The target was a YCII-related domain-containing protein from Pleosporomycetidae: MASTSAAPLQEWLVIVPDHSGVLHKRLAARPKHLEGLKADRDDMWLWGGAMLEEPIKEGDTNPPKMAGSACLIGAKTREEVVEKLKNDVYVKEGVWNLDEVKIIPFKSALRKAL

The starting antibody Fv, numbered sequentially along each chain, was: VH: QVQLQESGPGLVKPSETLSLTCTVSGFSGSDYYDHWVRQAPGKGLEWLGVIIHDLGRIYNTPFTSRLTISVDTSKNQFSLKLSSVTAADTAVYYCARGLSFYPEHWGQGTLVTVSS VL: EIVLTQSPDFQSVTPKEKVTITCRASQSVEDYLHWYQQKPDQSPKLLIKHATELESGIPSRFSGSGSGTDFTLTINSLEAEDAATYYCQQFHDLPLTFGQGTKLEIK

Predicted complex (target, then binder):
């Protein structure tokens, strides 16, 4: 059987800082953001999370001071990644600063849960 | 249909701890903000705090030393404990759930009276 | 803390008239402002999201406008069932705050 004609998925490391002073907007939009990620293909969001201004302190029950996102996206092209980021609620709500985004082809070696 | 129901004692003695539980049914999803809001008789709405399941808790400033909000995801419940109560804490207490920082689905409220 | 001041505190109104309620924020909340309706002995009900977006299931006679510091809730052609207390709420800054409320009664 001939292999598929579609390009294989590539891993893309994405680092997108938030705009200055928008933590409240990020917290307000976060549920919609996460809902959007869960509606995407199973092989699109390989891992992701919030970048923090400082490490989480033991015993602190406050939400961490989030300052951006880092994630690994499965996509065929860089352009597919850009389009996905542009349509995220975090862009609509002024959270992500896409002018400062980094999108880097990536090759995973290790993944473990903490 | 999403339903929230407050439960707990309607009468609490001064200096004791007010404790309420909110049970949620008819809601699908896992990323939600759980709020407590209160309303003293004849007064307006006062936001007490929110628990964000995987991030932490945010309490209104006057309550930071007395308020604890917790969650039991296995029972689809979240709770309120307010310590060292006085008559000023007499109010109808509402639980609420939303997909953002604002209450969307409200319980019907439960009156808690602080009296000797 | 952002203070929301509503006007008027109370208004006696005649059915079918247009009603306007205002909410002024002590600093800009952009469009991060909601309106709630609370009928007697009931829990609050969300009417308007983000200053202008009508919540699903809410009659079209309700509308919201404004941004920044000055907001308006309008009821075009009041119905008797609209007798209630109305609250604005901001979620731009913590803590979340509500206006003091505007009570509408039917004449």
């Amino acid at each position: 059987m001939a292999s598929t004609s579609a390009a294989p998925l590539q891993e893309w490391l994405v680092i997108v800082p938030d705009h200055s002073g928008v933590l409240h907007k990020r917290l307000a939009a976060r549920p919609k953001h996460l809902e959007g990620l869960k509606a995407d293909r199973d092989d699109m969001w390989l891992w992701g999370g919030a970048m923090l201004e400082e490490p989480i302190k033991e015993g602190d029950t406050n939400p961490p001071k989030m300052a951006g996102s880092a994630c690994l996206i499965g996509a065929k092209t860089r352009e597919e990644v850009v389009e996905k980021l542009k349509n995220d609620v975090y862009v609509k709500e002024g959270v992500w600063n896409l002018d400062e985004v980094k999108i880097i082809p990536f090759k995973s070696a290790l993944r473990k849960a903490l | 249909q999403v339903q929230l129901q407050e439960s707990g004692p309607g009468l609490v003695k001064p200096s004791e701890t007010l404790s309420l539980t909110c049970t949620v049914s008819g809601f699908s999803g896992s990323d939600y903000y759980d709020h407590w809001v209160r309303q003293a008789p004849g007064k307006g709405l006062e936001w007490l705090g929110v628990i964000i399941h995987d991030l932490g808790r945010i309490y209104n400033t006057p309550f930071t030393s007395r308020l604890t909000i917790s969650v039991d995801t296995s029972k689809n419940q979240f709770s309120l404990k307010l310590s060292s109560v006085t008559a000023a804490d007499t109010a109808v207490y509402y639980c609420a759930r939303g997909l953002s920082f604002y209450p969307e689905h409200w319980g019907q409220g439960t009156l808690v009276t602080v009296s000797s | 803390e952002i203070v929301l001041t509503q006007s008027p505190d109370f208004q006696s109104v005649t059915p079918k008239e247009k009603v306007t309620i205002t909410c002024r924020a002590s600093q800009s909340v952009e469009d991060y402002l909601h309106w709630y309706q609370q009928k007697p002995d009931q829990s609050p009900k969300l009417l308007i999201k983000h200053a202008t977006e009508l919540e699903s299931g809410i009659p079209s006679r309700f509308s919201g406008s404004g941004s920044g510091t000055d907001f308006t809730l309008t009821i075009n052609s009041l119905e008797a069932e609209d007798a209630a207390t109305y609250y604005c709420q901001q979620f731009h800054d913590l803590p979340l705050t509500f206006g003091q409320g505007t009570k509408l009664e039917i004449k």

Every structure and binding outcome here came from computation, not experiment.

## Step 1: VH 55 and 57

The first changes were VH L55→I + R57→L, in CDR-H2. VH L55 lay against target R30, P63, P64 and M66, while VH R57 formed a backbone-to-backbone hydrogen bond with target T61. With both changes, the complex was predicted to be more stable, and this design became the incumbent.

VH L57 kept the backbone bond and added side-chain packing against target T61, while VH I55 retained all but target P64. Elsewhere, VH D31 shifted from target L34 to P31, VH Y33 stopped packing against target L27, and VH D54 lost its salt bridge to target R30. The new packing may have outweighed these losses, but neither change was tested alone.

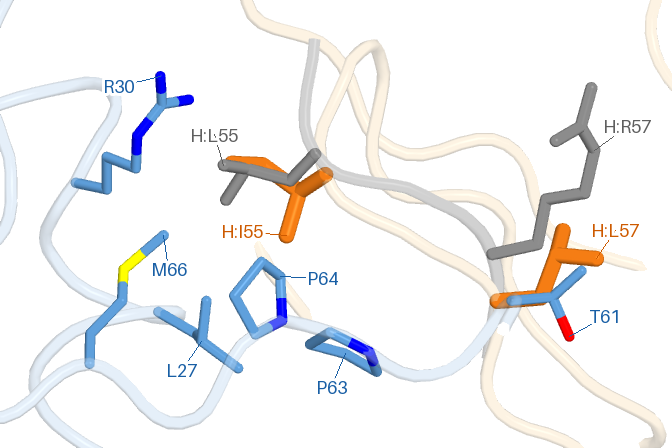
VH L55→I + R57→L beside target R30, T61, P63, P64 and M66, with old side chains gray, new ones orange and target residues blue. Only one of the repeated predictions is pictured each time, with dashes for its possible hydrogen bonds; only those that persist from model to model count as bonds in the text.

## Step 2: VH 53 and 55, VL 30

Next came VH H53→W + VH I55→A + VL E30→Q. VH H53 had no steady contact, VH I55 touched target R30, P63 and M66, and VL E30 formed a salt bridge with target K25. Predicted binding was far weaker.

The variant could not be placed reliably on the target. Lost packing, a lost charge pair or the bulky tryptophan could each have contributed.

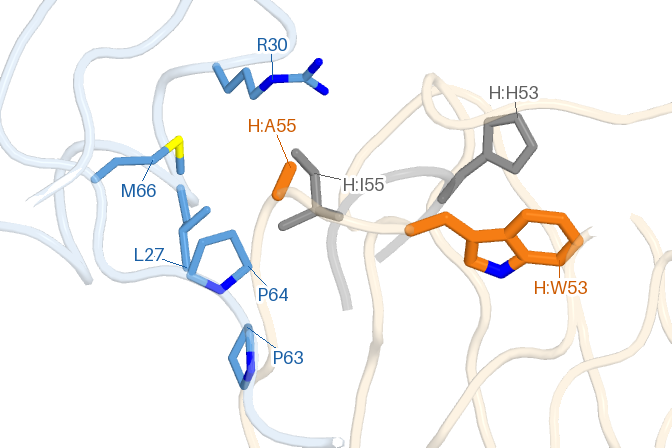
VH H53→W + I55→A near target L27, R30, P63 and M66.

## Step 3: VH 99 and 101

VH L99→F + F101→S altered CDR-H3, where the leucine grazed target A28 and P31 and the phenylalanine rested on target L27 and A28. The pair appeared to leave computed affinity much lower.

No dependable binding arrangement emerged. Serine probably could not cover the nonpolar helical patch as the ring had, although the added bulk at VH 99 may also have mattered.

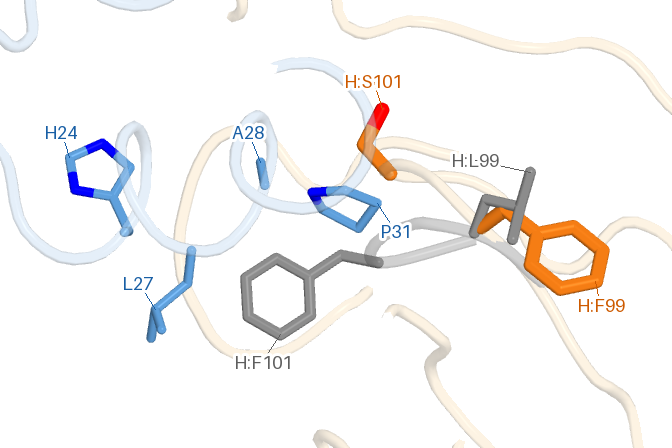
VH L99→F + F101→S, overlaid on the incumbent's pose, with target H24, L27, A28 and P31.

## Step 4: VH 30 and 56

VH S30→Q + G56→T replaced a serine that brushed target K38 and a glycine that skimmed target T61, N62 and P63. The resulting complex was predicted to be far less stable.

Its geometry was too uncertain to assign contacts. Glycine permits tight turns and close approaches that threonine resists, a possible explanation that could not be separated from the glutamine's effect.

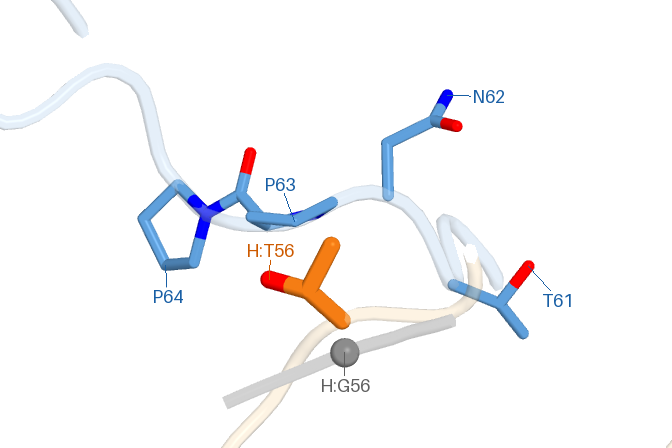
VH G56→T, overlaid on the incumbent's pose, beside target T61, N62, P63 and P64.

## Step 5: VH 55

VH I55→S changed only the residue nestled against target R30, P63 and M66. Modelled binding was much weaker, with no trustworthy pose.

Proline, methionine and the hydrocarbon stem of arginine offer a largely nonpolar surface, for which serine was probably too small and polar. This suggested that the alanine in step 2 had also been costly.

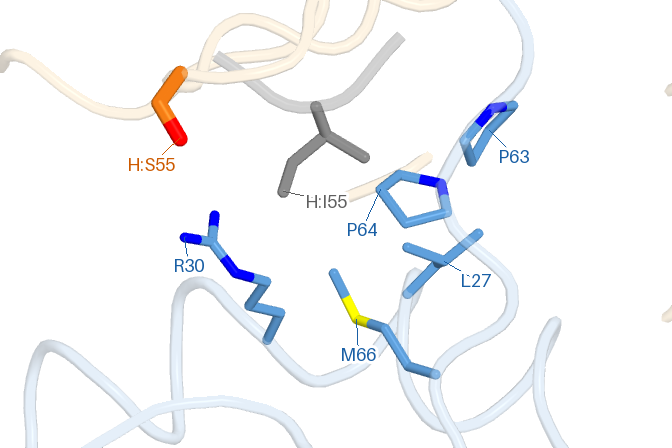
VH I55→S, overlaid on the incumbent's pose, near target R30, P63 and M66.

## Step 6: VH 30, 52 and 101

In VH S30→R + I52→P + F101→V, the outgoing serine lightly touched target K38, the isoleucine met target L27, and the phenylalanine covered target L27 and A28. These changes seemed to leave predicted affinity far lower.

The binder's position was left uncertain. Disturbing both neighbours of target L27 was a plausible cause, as were backbone strain from proline and repulsion between the arginine and target K38.

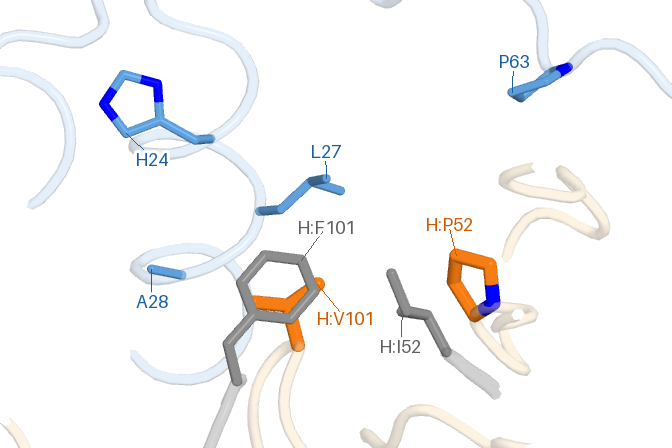
VH I52→P + F101→V with target H24, L27, A28 and P63.

## Step 7: VH 31 and 102, VL 92

This step combined VH D31→F + VH Y102→D + VL H92→G. VH D31 touched target P31 and formed a salt bridge with target K38, VH Y102 had no steady contact, and the VL H92 backbone hydrogen-bonded to target H24. The complex was computed to be more stable, and all three changes entered the incumbent.

VH F31 gave up the salt bridge but spread across target P31, L34 and E35. VH D102 made no steady contact, and VL G92 kept the backbone bond. VH S30 gained a hydrogen bond to target K38, and VL F91 packed against target A28. Covering a helix with a ring can be worth more than an exposed charge pair, though this step alone could not assign credit.

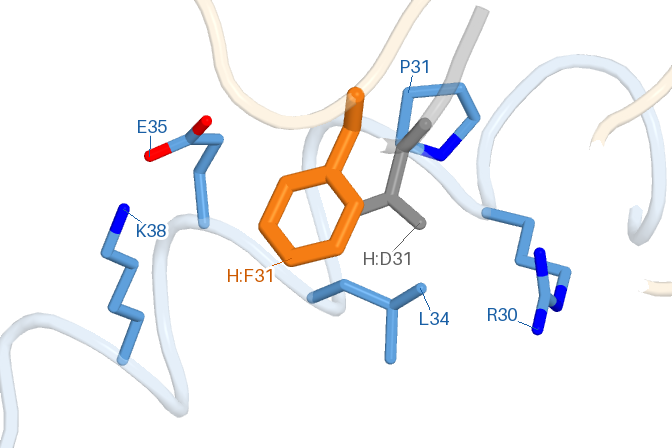
VH D31→F beside target P31, L34, E35 and K38.

## Step 8: VH 101

VH F101→I exchanged the ring on target L27 and A28 for a branched aliphatic side chain. Binding was predicted to be far weaker.

Isoleucine touched the same residues, so the contacts did not explain the loss. The patch may have required the size and flat shape of phenylalanine as well as its hydrophobicity.

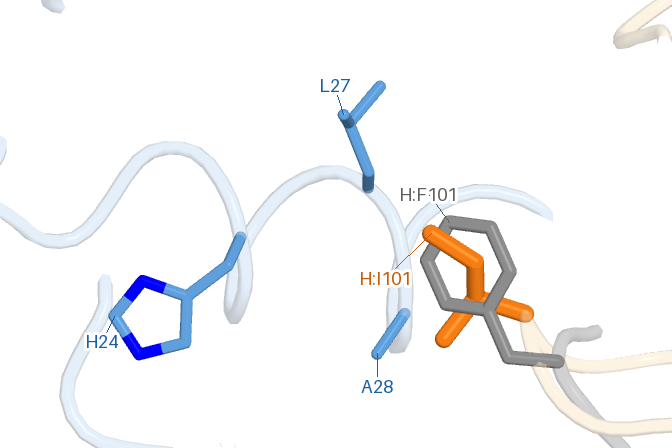
VH F101→I with target H24, L27 and A28.

## Step 9: VH 100

VH S100→R replaced a serine hydrogen-bonded to the backbone of target A28. Expected affinity ended up much lower.

Arginine kept that bond, packed against target A28 and formed a salt bridge with target E93, but sat near the like-charged target K32. VH S30 and H53 gained backbone hydrogen bonds, while VL Y32, F91 and G92 lost contacts with target K25, A28 and H24, respectively. The larger side chain may have unsettled the light chain's fit, a cost the new bonds apparently did not repay.

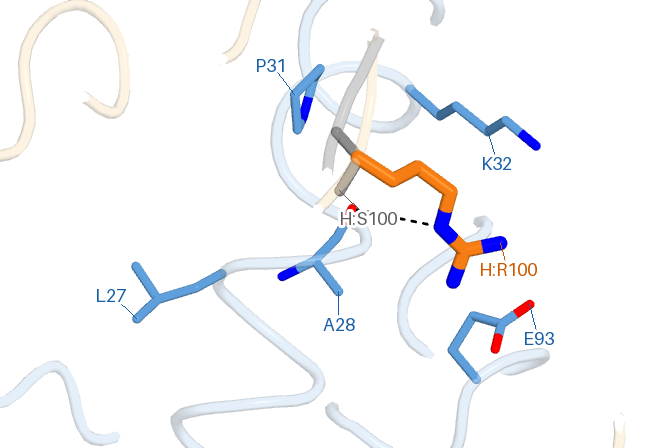
VH S100→R near target A28, P31, K32 and E93.

## Step 10: VH 30 and 55

VH S30→Y + I55→K replaced the hydrogen-bond partner of target K38 and the residue lying on target R30, P63 and M66. With this pair, the modelled complex was far less stable.

No reliable pose was found. Lysine would have brought positive charge to a largely nonpolar site beside target R30, and tyrosine may have been too large to replace serine.

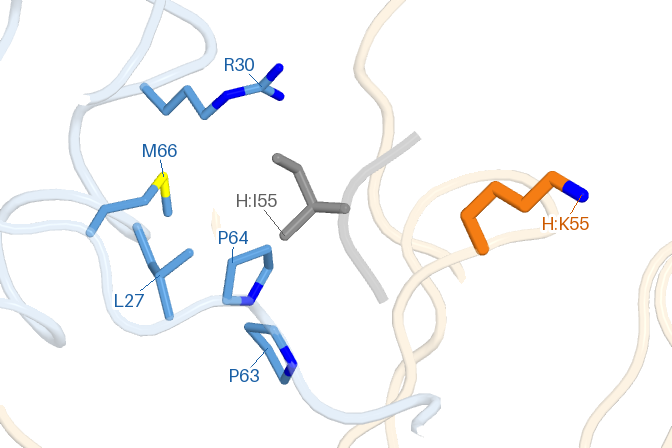
VH I55→K, overlaid on the incumbent's pose, near target R30, P63 and M66.

## Step 11: VH 56, 58 and 100

Before VH G56→A + I58→L + S100→E, the glycine skimmed target T61 to P63, the isoleucine touched target P63, and the serine bonded to the target A28 backbone. Computed binding afterwards was much weaker.

VH E100 traded that bond for packing against target A28 and a salt bridge with target K32. VH A56 grazed target P64 and VH L58 still met target P63, but VH I55 lost target P63 and VH L57 lost target T61 entirely. A loosened hold on the target loop and extra bulk at VH 100 were both plausible causes.

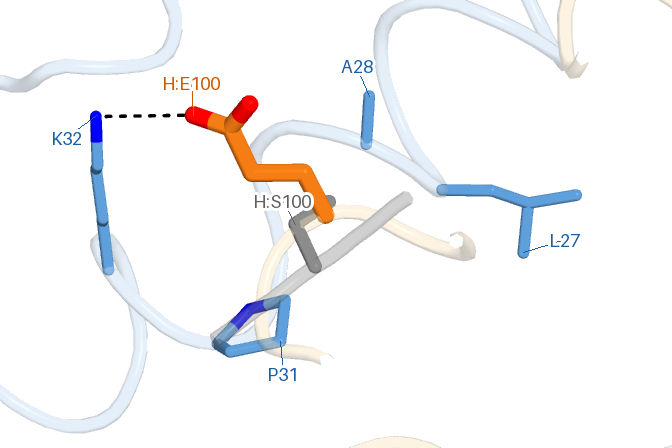
VH S100→E with target L27, A28, P31 and K32.

## Step 12: VL 55

VL E55→L changed a CDR-L2 residue with no steady target contact. It appeared to leave predicted affinity higher and was carried forward.

Leucine made no steady contact either, and the only interface difference was that VH I55 lost target M66. The contacts did not account for the gain.

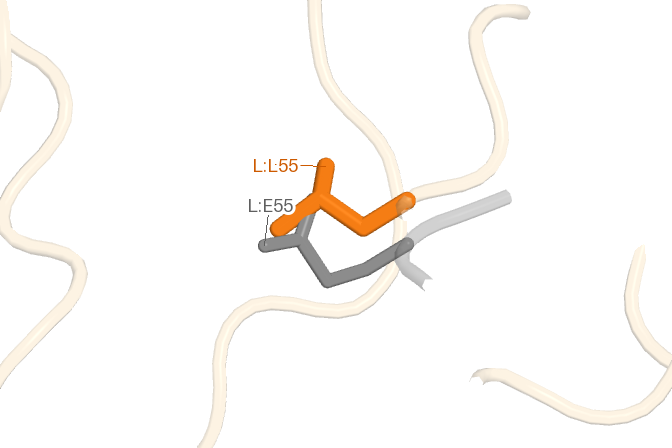
VL E55→L, with no target residue close enough to draw.

## Step 13: VH 31

VH F31→M replaced the ring that by now covered target P31, L34, E35 and K38. The complex was expected to be less stable.

Methionine retained only target L34. Although nonpolar, its narrow, flexible chain seemed unable to span successive helical turns as the ring had.

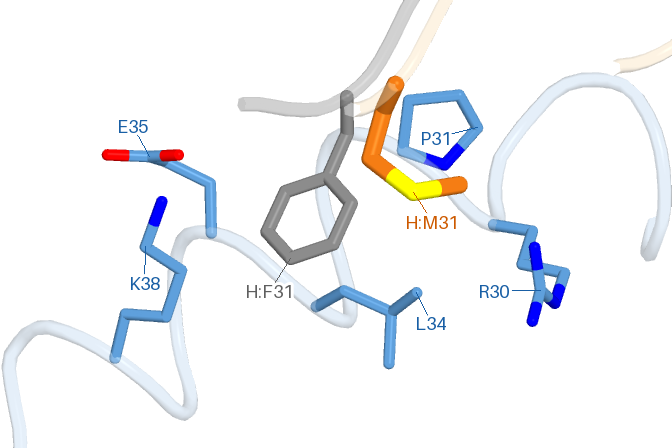
VH F31→M beside target P31, L34, E35 and K38.

## Step 14: VH 100, VL 30 and 92

The changes were VH S100→L + VL E30→G + VL G92→Y. VH S100 bonded to the target A28 backbone and touched target P31, VL E30 paired with target K25, and the VL G92 backbone bonded to target H24. Predicted binding was far weaker.

No convincing placement emerged. Leucine may have crowded the helix, but removing the salt bridge or adding tyrosine could also have been responsible.

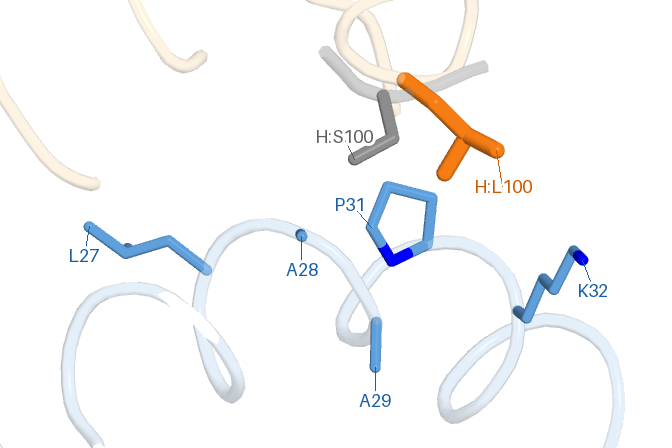
VH S100→L near target A28, A29, P31 and K32.

## Step 15: VH 31

VH F31→R put a charged side chain in place of the ring on target P31, L34, E35 and K38. This seemed to leave modelled affinity lower.

Arginine packed only against target L34 and lay near the positive target R30 and K38. Although VH I55 regained target M66, reduced coverage probably hurt as it had with methionine, perhaps compounded by repulsion.

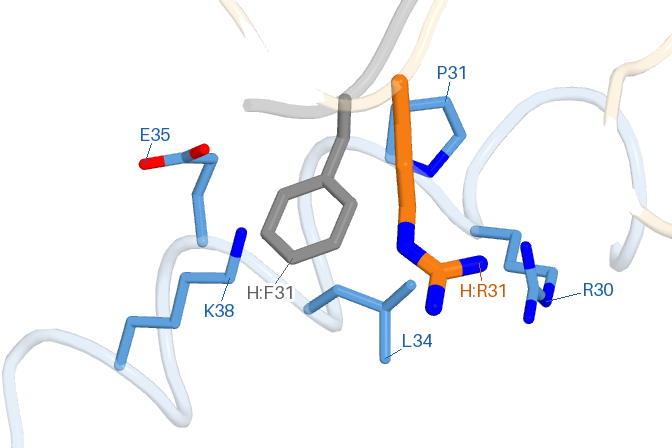
VH F31→R beside target R30, L34 and K38.

## Step 16: VH 58 and 101

VH I58→F + F101→M replaced the isoleucine on target P63 and the phenylalanine on target L27 and A28. The complex carrying both was predicted to be much less stable.

VH F58 still met target P63, but VH M101 reached only target L27. VH I52 lost target L27, VH I55 lost target P63, and VL Y32 lost its hydrogen bond to target E93. Such scattered losses suggested a shifted fit, which either change could have caused.

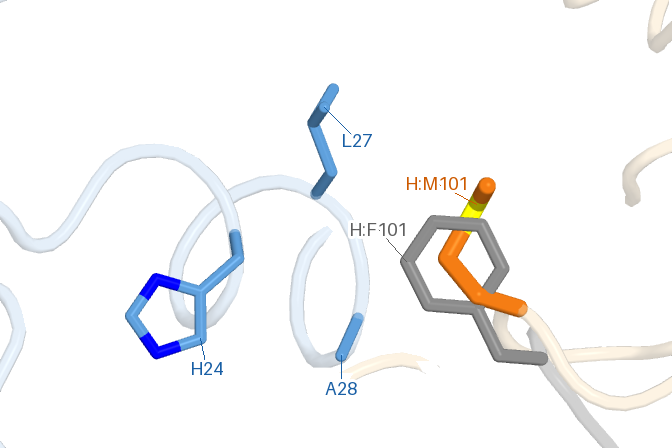
VH F101→M with target H24, L27 and A28.

## Step 17: VL 51

VL A51→T altered a CDR-L2 residue that had no steady contact with the target. Computed binding was stronger, and the variant became the incumbent.

Threonine likewise made no steady contact. An indirect effect on neighbouring loops was possible, but the contacts offered no explanation.

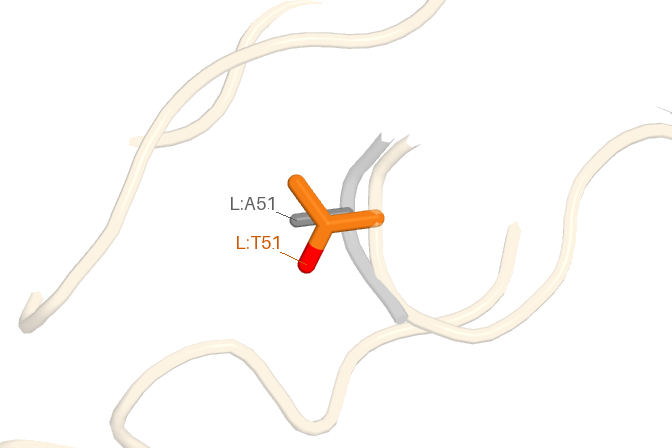
VL A51→T, with no target residue near enough to show.

## The resulting design

The best design overall carried VH D31→F + L55→I + R57→L + Y102→D and VL A51→T + E55→L + H92→G. It had a confidently modelled interface and was predicted to bind far more strongly than the start.

Its sequence was: VH: QVQLQESGPGLVKPSETLSLTCTVSGFSGSFYYDHWVRQAPGKGLEWLGVIIHDIGLIYNTPFTSRLTISVDTSKNQFSLKLSSVTAADTAVYYCARGLSFDPEHWGQGTLVTVSS VL: EIVLTQSPDFQSVTPKEKVTITCRASQSVEDYLHWYQQKPDQSPKLLIKHTTELLSGIPSRFSGSGSGTDFTLTINSLEAEDAATYYCQQFGDLPLTFGQGTKLEIK

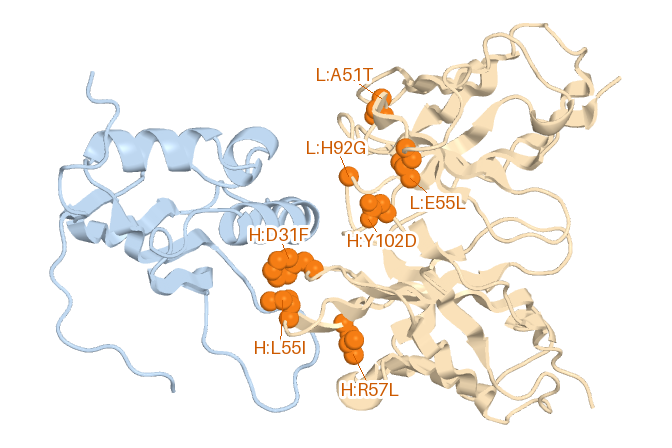
The whole final complex, with the target pale blue, the binder pale orange and side chains that differ from the start as orange spheres.

Along the target's helical surface, the predictions favored two aromatic rings and one small polar residue: VH F31 across target P31, L34, E35 and K38, VH F101 on target L27 and A28, and VH S100 bonded to the target A28 backbone. Beside the target loop, they favored an aliphatic side chain at VH 55, against target R30 and P63. Single changes supported each of these preferences.

Evidence was less direct for VH G56, L57 and I58 along target T61 to P63, VH S30 at target K38, and the acidic VL E30 at target K25, which were varied only in combination. VH Y33 and VL Y32 supplied packing and hydrogen bonds but were never varied. VL L55 and T51 were favored without any steady target contact.

The predictions disfavored replacing either phenylalanine, even with the nonpolar alternatives tried, making VH 55 small and polar, or enlarging VH 100, even when that created a salt bridge. Positive charge near target R30, K32 or K38 also accompanied weaker predicted binding.